The binder covers a largely greasy patch on the target's surface, built from loops with one strand at its edge and ringed by a few polar and charged groups. The target is a cupredoxin from Pleosporales, a member of a family of small β-barrel proteins best known for binding copper. The binder is a nanobody, and both chains are numbered sequentially from their first residue. Every structure here was modelled, and every verdict on whether a substitution strengthened, weakened or left binding alone was computed, not measured.

Target sequence: MFSSTLVALAALPLAFAQYYPQANATSTYAPSASGTAAPAVQTVTVGLGGLIFTPDTIHAKAGEKIAFEFYPKNHSVVQADFDNPCNPSDNAIFSGFFPTTAPGPNEKTFEITVKDDKPIWLYCAALLPSPHCAQGMVAVINPP

Starting nanobody: EVQLVESGGGLVQAGGSLRLSCVASGITLGYNWIAWYRQPPGNERDWVATIGGSKTFYADSVKGRFTVSRDNAKNTLYLQMNSLEPEDTATYYCWDAYREIWGQGTLVTVSS

Folding the sequences together gives this model.
């Protein structure tokens, strides 16, 4: 019936984190490449080569953006409290699930803006073929 | 076999309310991540709301108007839809993150 596991799970708002000019900053005729005007955007791959965030330790200042790119087969970004891993925190960051066909990345991304220097503990809530968080699919922004 | 069956759709005038149900069989909903999606005519499936553990999450377009809840005694997920608008017209599906399965859908039509 509905065995098509389509990208319907990628129901996030359409204004997905785009290819920010960390590459586009290259034009010799445009001011983008000079590296001083554009806000910093870090990219974290989710599920590239295994049940892993890459990098799984991220350092970012308030105002900086982190874009998550999703790889096969199905992953998410969920905030947890340090003392209660693999469970969402109150008002947790939540990306939705991003089922992704090989080779990836998914056309849709998830982006956050870091608000302060406090730690943000992240995990993937996907459960197949086995629970990703229990397999160590976790990350931290601004570890203490 | 695991199944999700939606019901409660129908025709309603703008400003009205509906409550959708998604009954699960073959699994216990418990604290599983279960979501509502919708597919407007001629469009892709859009995320609406999710309940995961005891936490709820909503798409911006429905926040404040829709409420997702779960009754574990009845193994049922609900979507209460208030202040309906014509753009809410869609087939509504529930989706189980654990098994990655979809229900068959229930049609909601909002007329002006």
């Amino acid at each position: 019936m509905f065995s098509s596991t389509l990208v319907a799970l990628a129901a996030l708002p359409l204004a997905f984190a785009q290819y920010y000019p960390q590459a586009n900053a290259t034009s010799t005729y445009a001011p983008s490449a000079s590296g001083t005007a554009a806000p910093a955007v870090q990219t974290v791959t989710v599920g590239l080569g295994g049940l892993i965030f890459t990098p799984d330790t991220i350092h970012a200042k308030a105002g900086e953006k982190i874009a998550f790119e999703f790889y096969p087969k199905n992953h998410s970004v969920v905030q947890a409290d340090f003392d209660n891993p693999c469970n969402p925190s109150d008002n947790a960051i939540f990306s939705g699930f991003f089922p992704t066909t090989a080779p990836g990345p998914n056309e849709k991304t998830f982006e956050i803006t870091v608000k302060d220097d406090k730690p943000i503990w992240l995990y993937c809530a996907a459960l197949l073929p086995s629970p990703h968080c229990a397999q160590g699919m976790v990350a931290v922004i601004n570890p203490p | 076999e695991v199944q999700l069956v939606e019901s409660g759709g129908g025709l309603v005038q703008a400003g009205g309310s509906l409550r959708l149900s998604c009954v699960a069989s073959g699994i216990t909903l418990g604290y599983n991540w279960i979501a509502w999606y919708r597919q407007p005519p001629g469009n892709e499936r859009d995320w609406v709301a999710t309940i995961g553990g005891s936490k709820t999450f909503y798409a911006d377009s429905v926040k404040g108007r829709f409420t997702v809840s779960r009754d574990n005694a009845k193994n049922t997920l609900y979507l209460q839809m208030n202040s309906l608008e014509p753009e809410d017209t869609a087939t509504y599906y529930c989706w189980d993150a654990y098994r990655e399965i979809w229900g068959q859908g229930t049609l909601v039509t909002v007329s002006s």

The target's Pro88, Phe94, Phe97 and Ala125 form the nonpolar heart of the site, with Leu127 and Leu128 to one side. Asn74, Asp90 and Lys108 offer polar or charged partners. In the starting model, the nanobody's Trp33 (CDR1) lay against all four residues of that heart. Trp47, Thr50 and Phe57 met Phe94, while Lys55 paired with Asp90 and hydrogen-bonded to the backbone of Pro88. From CDR3, Trp95 and Ala97 touched Phe97, Tyr98 rested on Leu127, and Glu100 hydrogen-bonded to Asn74.

## Round 1: Trp33 to Phe with Arg99 to Trp

This pair of substitutions, in CDR1 and CDR3, was predicted to bind more weakly than the starting design, which remained the current lead. Trp33 had covered the target's Pro88, Phe94, Phe97 and Ala125, whereas Arg99 had only grazed Leu128. The model of the double variant was too uncertain to show what the new side chains did. Phenylalanine is smaller than tryptophan, which may have cost coverage, but the two changes cannot be separated.

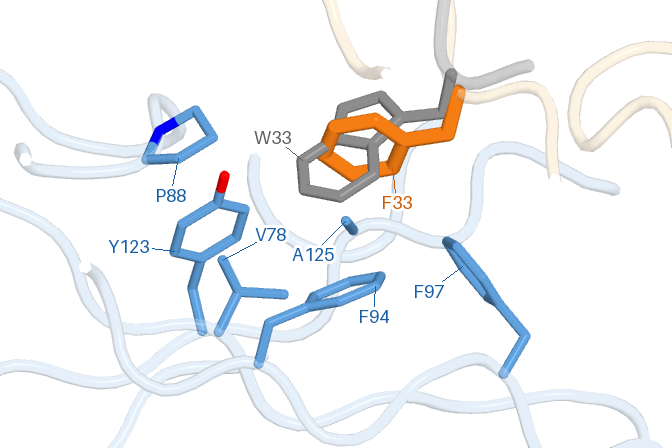
Close-up of Trp33 to Phe in the binder, old side chain gray and new one orange, with the target's Val78, Pro88, Phe94, Phe97, Tyr123 and Ala125 in blue. Here and below, any dashes link polar atoms that lie close in one sampled model; the discussion ignores those that don't recur across predictions.

## Round 2: Tyr98 to Ala

This CDR3 substitution was predicted to be neutral, and the current lead stayed as it was. Tyr98 had rested on the target's Leu127; the alanine made only slight contact with Leu127 and Leu128. The tyrosine's contact therefore seems to have contributed little in this model.

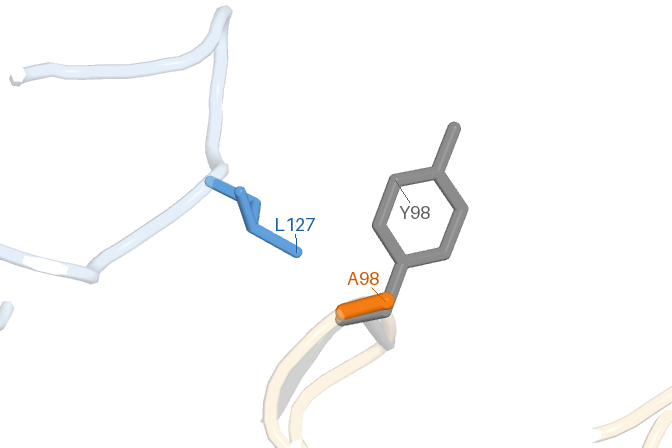
Close-up of Tyr98 to Ala in the binder, with the old binder laid onto the new pose, beside the target's Leu127.

## Round 3: Thr50 to Tyr

Computed binding went up with this CDR2 substitution, and Tyr50 entered the current lead. The threonine had touched only the target's Phe94. The tyrosine covered Phe94, Gly96 and Phe97 and hydrogen-bonded to the backbone of Phe97. A large aromatic side chain probably suits this nonpolar ground better than a small one, although the whole pose also shifted, so the gain may not be entirely local.

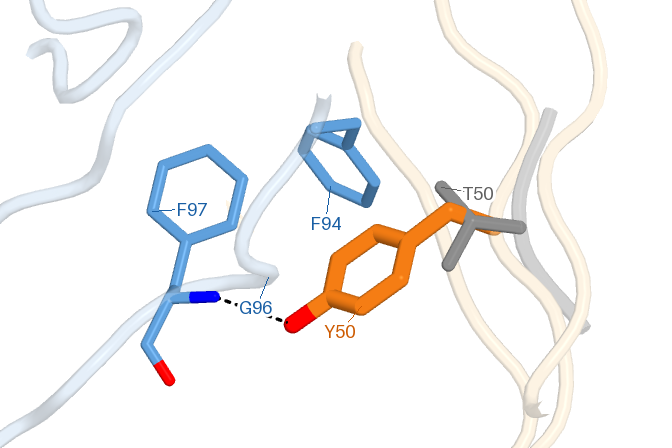
Close-up of Thr50 to Tyr in the binder, with the target's Phe94, Gly96 and Phe97.

## Round 4: Gly52 to Tyr with Gly53 to Arg

Predicted affinity rose by a large margin with these neighbouring CDR2 substitutions, and both were carried forward. Gly52 had only brushed the target's Pro88, and Gly53 had no lasting contact. Tyr52 now lay against Pro88, while Arg53 came just within reach of Asn87. Elsewhere, the nanobody's Trp47 gained a hydrogen bond to the backbone of Ser95. The new aromatic contact with proline is a likely contributor, but the pair was tested together and the credit cannot be divided.

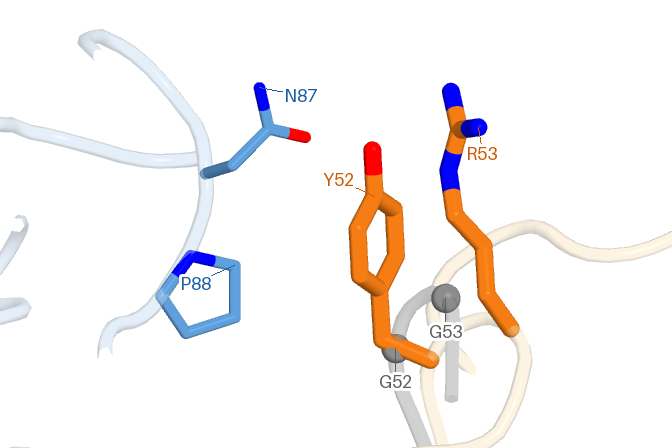
Close-up of Gly52 to Tyr and Gly53 to Arg in the binder, with the target's Asn87 and Pro88.

## Round 5: Tyr52 to Met

With methionine at this CDR2 position the design scored below the current lead, which kept its tyrosine. Both side chains lay against the target's Pro88, so the listed contacts do not explain the drop. One inference is that an aromatic ring makes a better partner for proline than a flexible, nonaromatic chain.

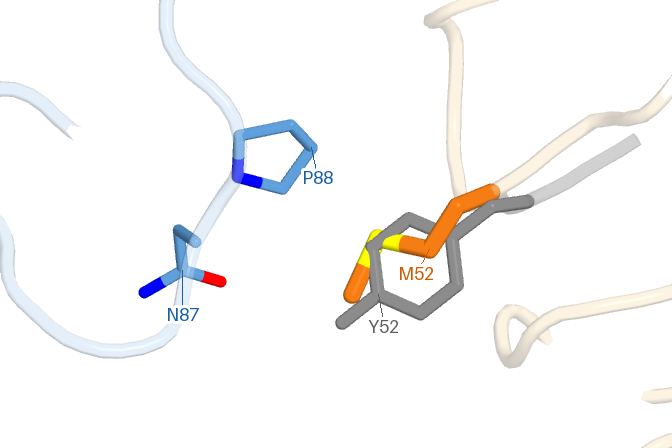
Close-up of Tyr52 to Met in the binder, with the target's Asn87 and Pro88.

## Round 6: Arg53 to Leu with Trp95 to Met

This combination of a CDR2 and a CDR3 substitution was predicted to be strongly deleterious, and neither change was kept. Arg53 had lightly touched the target's Asn87, and Trp95, in the shifted pose, had lightly touched Asn74 and Pro99. Both replacements lost those contacts, and Tyr50 lost its hydrogen bond to the backbone of Phe97. Leucine cannot offer a polar group to Asn87, but how much of the harm came from either substitution is unknown.

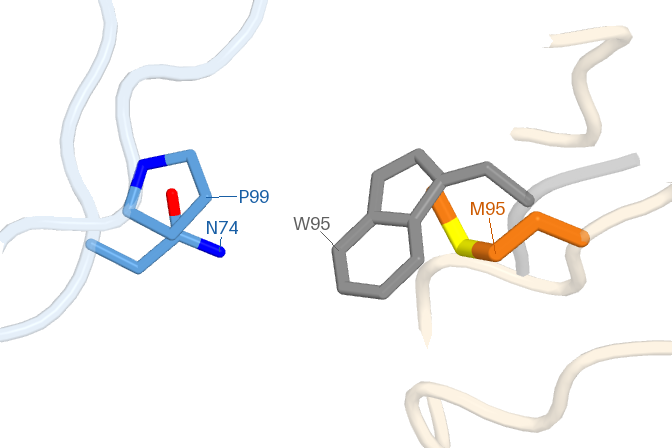
Close-up of Trp95 to Met in the binder, with the target's Asn74 and Pro99.

## Round 7: Phe57 to Tyr

Predicted affinity fell far below that of the current lead, so Phe57 stayed in CDR2. Both the phenylalanine and the tyrosine lay against the target's Pro88 and Phe94. Away from the site of change, the nanobody's salt bridge to the target's Lys108 passed from Glu44 to Asp46. These contacts do not account for so large a loss; the added polar hydroxyl may be poorly suited to nonpolar surroundings.

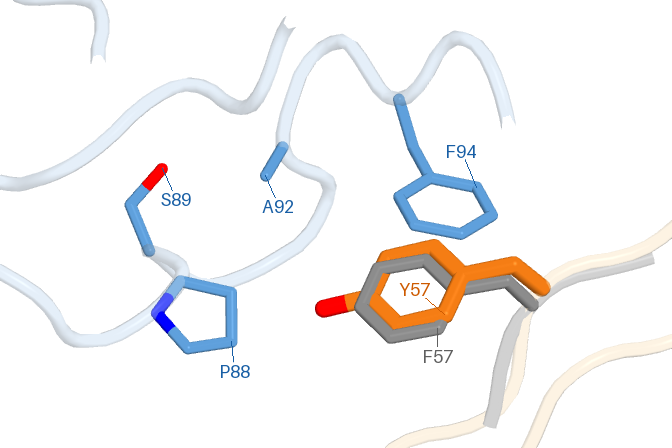
Close-up of Phe57 to Tyr in the binder, with the target's Pro88, Ser89, Ala92 and Phe94.

## Round 8: Arg53 to Lys

Lysine at this CDR2 position was predicted to bind about as well as arginine, and the current lead was left unchanged. Arg53 had only skimmed the target's Asn87, while Lys53 hydrogen-bonded to it. Asp46 of the nanobody also formed a salt bridge with Lys108. Neither new contact brought a predicted gain, perhaps because both side chains carry the same positive charge and serve this polar edge similarly.

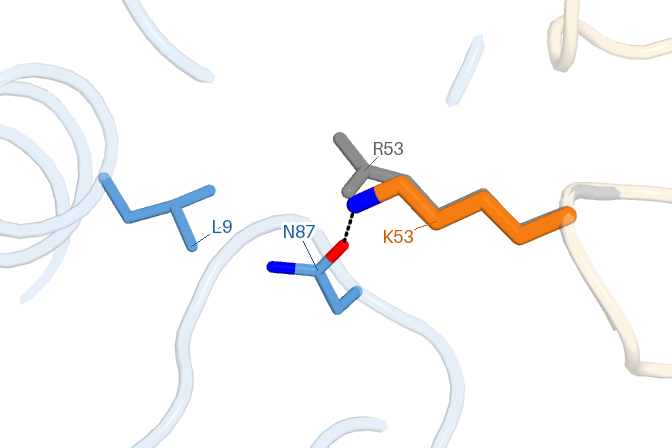
Close-up of Arg53 to Lys in the binder, with the old binder laid onto the new pose, near the target's Leu9 and Asn87.

## Round 9: Tyr52 to His

The histidine variant was predicted to bind much more weakly, and Tyr52 was retained. Where the tyrosine had lain against the target's Pro88, the histidine made only faint contact with Pro88 and Asn87. Histidine is aromatic too, but its ring is smaller and more polar, which probably makes it a poorer cover for proline.

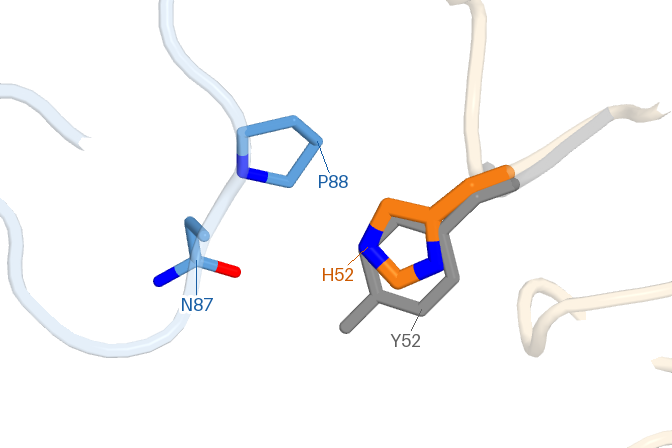
Close-up of Tyr52 to His in the binder, with the target's Asn87 and Pro88.

## Round 10: Trp33 to Val

Computed binding went down sharply with this CDR1 substitution, and the current lead kept its tryptophan. Trp33 had covered the target's Pro88, Phe94, Phe97 and Ala125; Val33 retained only Phe97. Tyr52 picked up contacts with Tyr123 and Ala125, including a hydrogen bond to Tyr123, but Trp47 lost its contact with Gly96 and its hydrogen bond to the backbone of Ser95. Valine is probably too small to fill the space left by tryptophan.

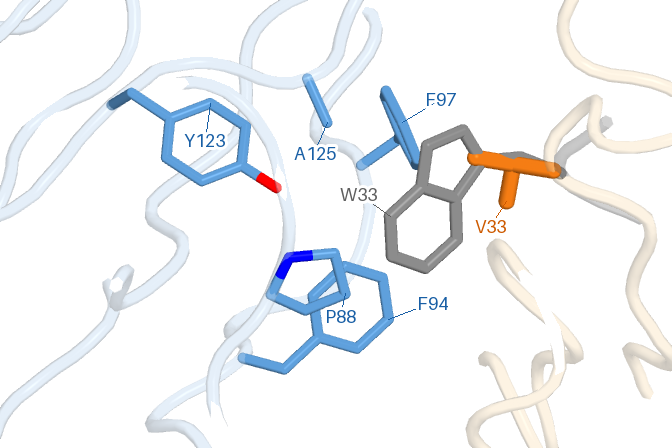
Close-up of Trp33 to Val in the binder, with the target's Pro88, Phe94, Phe97, Tyr123 and Ala125.

## Round 11: Tyr50 to Arg

This CDR2 substitution scored far below the current lead and was not adopted. Tyr50 had covered the target's Phe94, Gly96 and Phe97 and hydrogen-bonded to the backbone of Phe97. The arginine's placement could not be modelled reliably, so its contacts are unknown. A charged side chain is likely to be a poor match for such nonpolar ground.

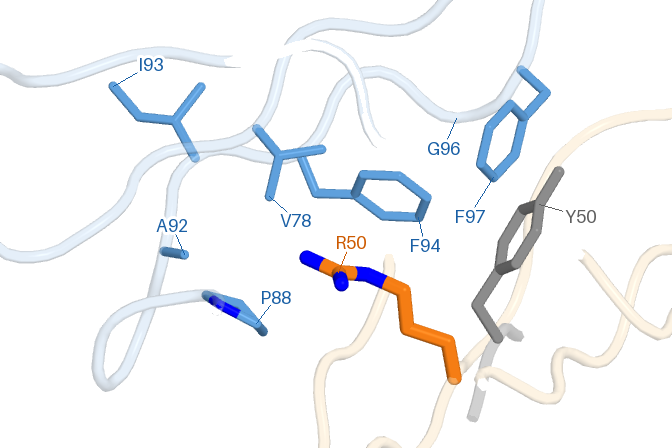
Close-up of Tyr50 to Arg in the binder, with the target's Val78, Pro88, Ala92, Ile93, Phe94, Gly96 and Phe97.

## Round 12: Phe57 to Asn

Asparagine here was predicted to be highly deleterious, leaving Phe57 in the current lead. The phenylalanine's contacts with the target's Pro88 and Phe94 gave way to a hydrogen bond to the backbone of Ala92. The nanobody's Tyr37 gained a hydrogen bond to the backbone of Phe97, but Tyr50 lost its own there, along with its contact with Gly96, and Trp47 lost its hydrogen bond to the backbone of Ser95. A small polar side chain probably cannot replace phenylalanine's nonpolar cover.

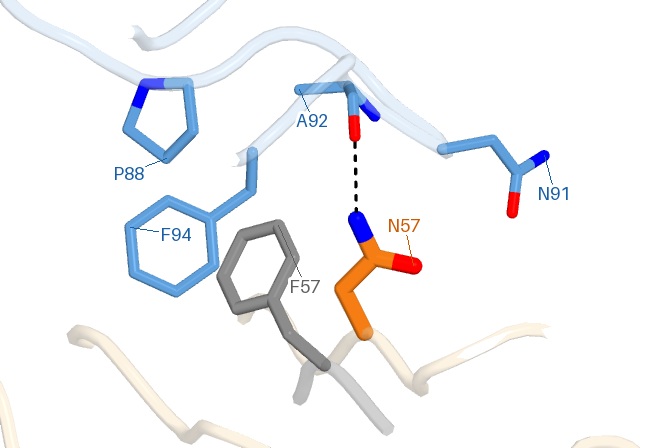
Close-up of Phe57 to Asn in the binder, with the target's Pro88, Asn91, Ala92 and Phe94.

## Round 13: Tyr98 to Ala

Tried again on the altered CDR2, this CDR3 substitution was predicted to be beneficial, and Ala98 joined the current lead. Tyr98 now lay against both Leu127 and Leu128 of the target, and alanine reduced this to slight contact. The contacts alone would not suggest a gain, and they do not explain it. What had been neutral in the earlier background was favorable in this one.

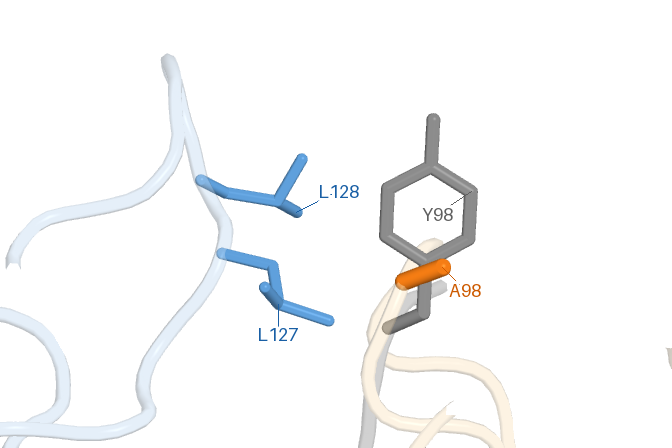
Close-up of Tyr98 to Ala in the binder, with the target's Leu127 and Leu128.

## Round 14: Glu100 to Gln

Predicted affinity dropped steeply with this CDR3 substitution, so Glu100 was kept. The glutamate had hydrogen-bonded to the target's Asn74 and touched Leu128; the glutamine kept only the contact with Leu128. Lys55 gained contact with Ser89, while Tyr50 lost its hydrogen bond to the backbone of Phe97. Since the two side chains are close in size, the missing negative charge is a plausible reason.

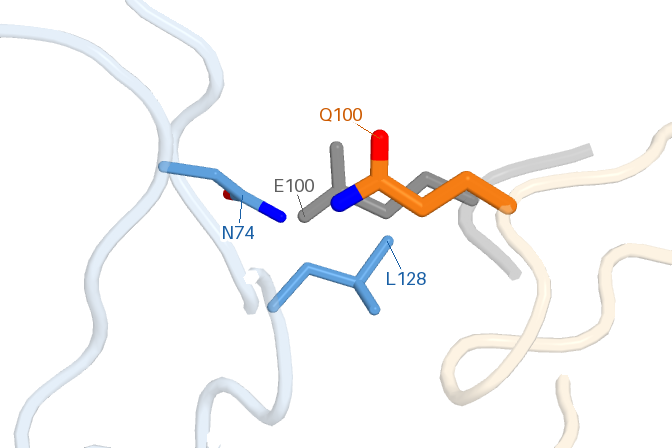
Close-up of Glu100 to Gln in the binder, with the target's Asn74 and Leu128.

## Round 15: Phe57 to Tyr

Repeated with Ala98 in place, this CDR2 substitution was again predicted to bind far more weakly, and Phe57 remained. As before, both side chains lay against the target's Pro88 and Phe94, so the contacts leave the loss unexplained. The added hydroxyl's polarity remains a possible cause.

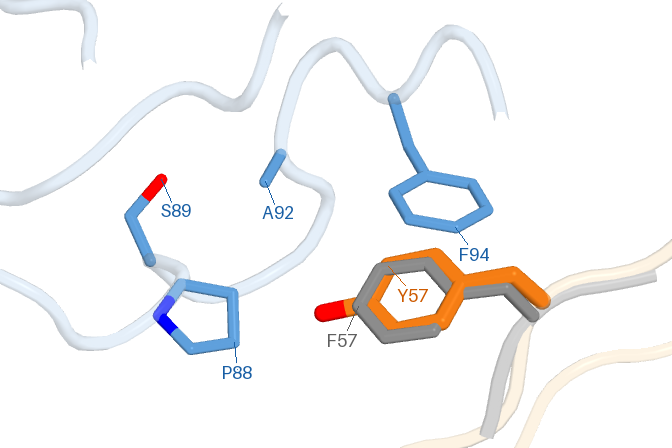
Close-up of Phe57 to Tyr in the binder, with the target's Pro88, Ser89, Ala92 and Phe94.

## The final design

The best design overall was the lead from Round 13, carrying Tyr50, Tyr52, Arg53 and Ala98. It was predicted to bind far more tightly than the starting nanobody. In its model, Tyr52 also hydrogen-bonded to the target's Asn87, and Asn32 lay against Leu127.

Final nanobody: EVQLVESGGGLVQAGGSLRLSCVASGITLGYNWIAWYRQPPGNERDWVAYIYRSKTFYADSVKGRFTVSRDNAKNTLYLQMNSLEPEDTATYYCWDAAREIWGQGTLVTVSS

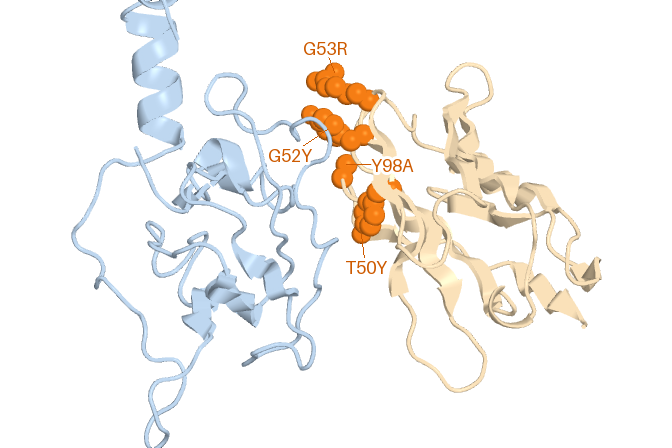
The whole final complex, with the target pale blue, the binder pale orange, and the side chains that differ from the start shown as orange spheres.

## What this target wants from a binder

The predictions favor broad aromatic cover over the target's Pro88, Phe94 and Phe97. Position 33 calls for tryptophan: valine was much worse, while phenylalanine was tested only alongside another change. Position 50 favors tyrosine over threonine or arginine, and position 52 favors tyrosine over methionine or histidine. Position 57 favors phenylalanine, with even tyrosine predicted to be costly.

At the polar edge, position 100 favors glutamate, facing Asn74. Position 53 accepts arginine or lysine near Asn87; leucine there is doubtful, having been tried only together with the loss of Trp95. Position 98 does well with a small alanine, though its predicted benefit depended on the rest of the design. The substitutions to avoid are those that shrink the aromatic side chains or bring polarity or charge into the nonpolar center, and any that remove the negative charge at position 100.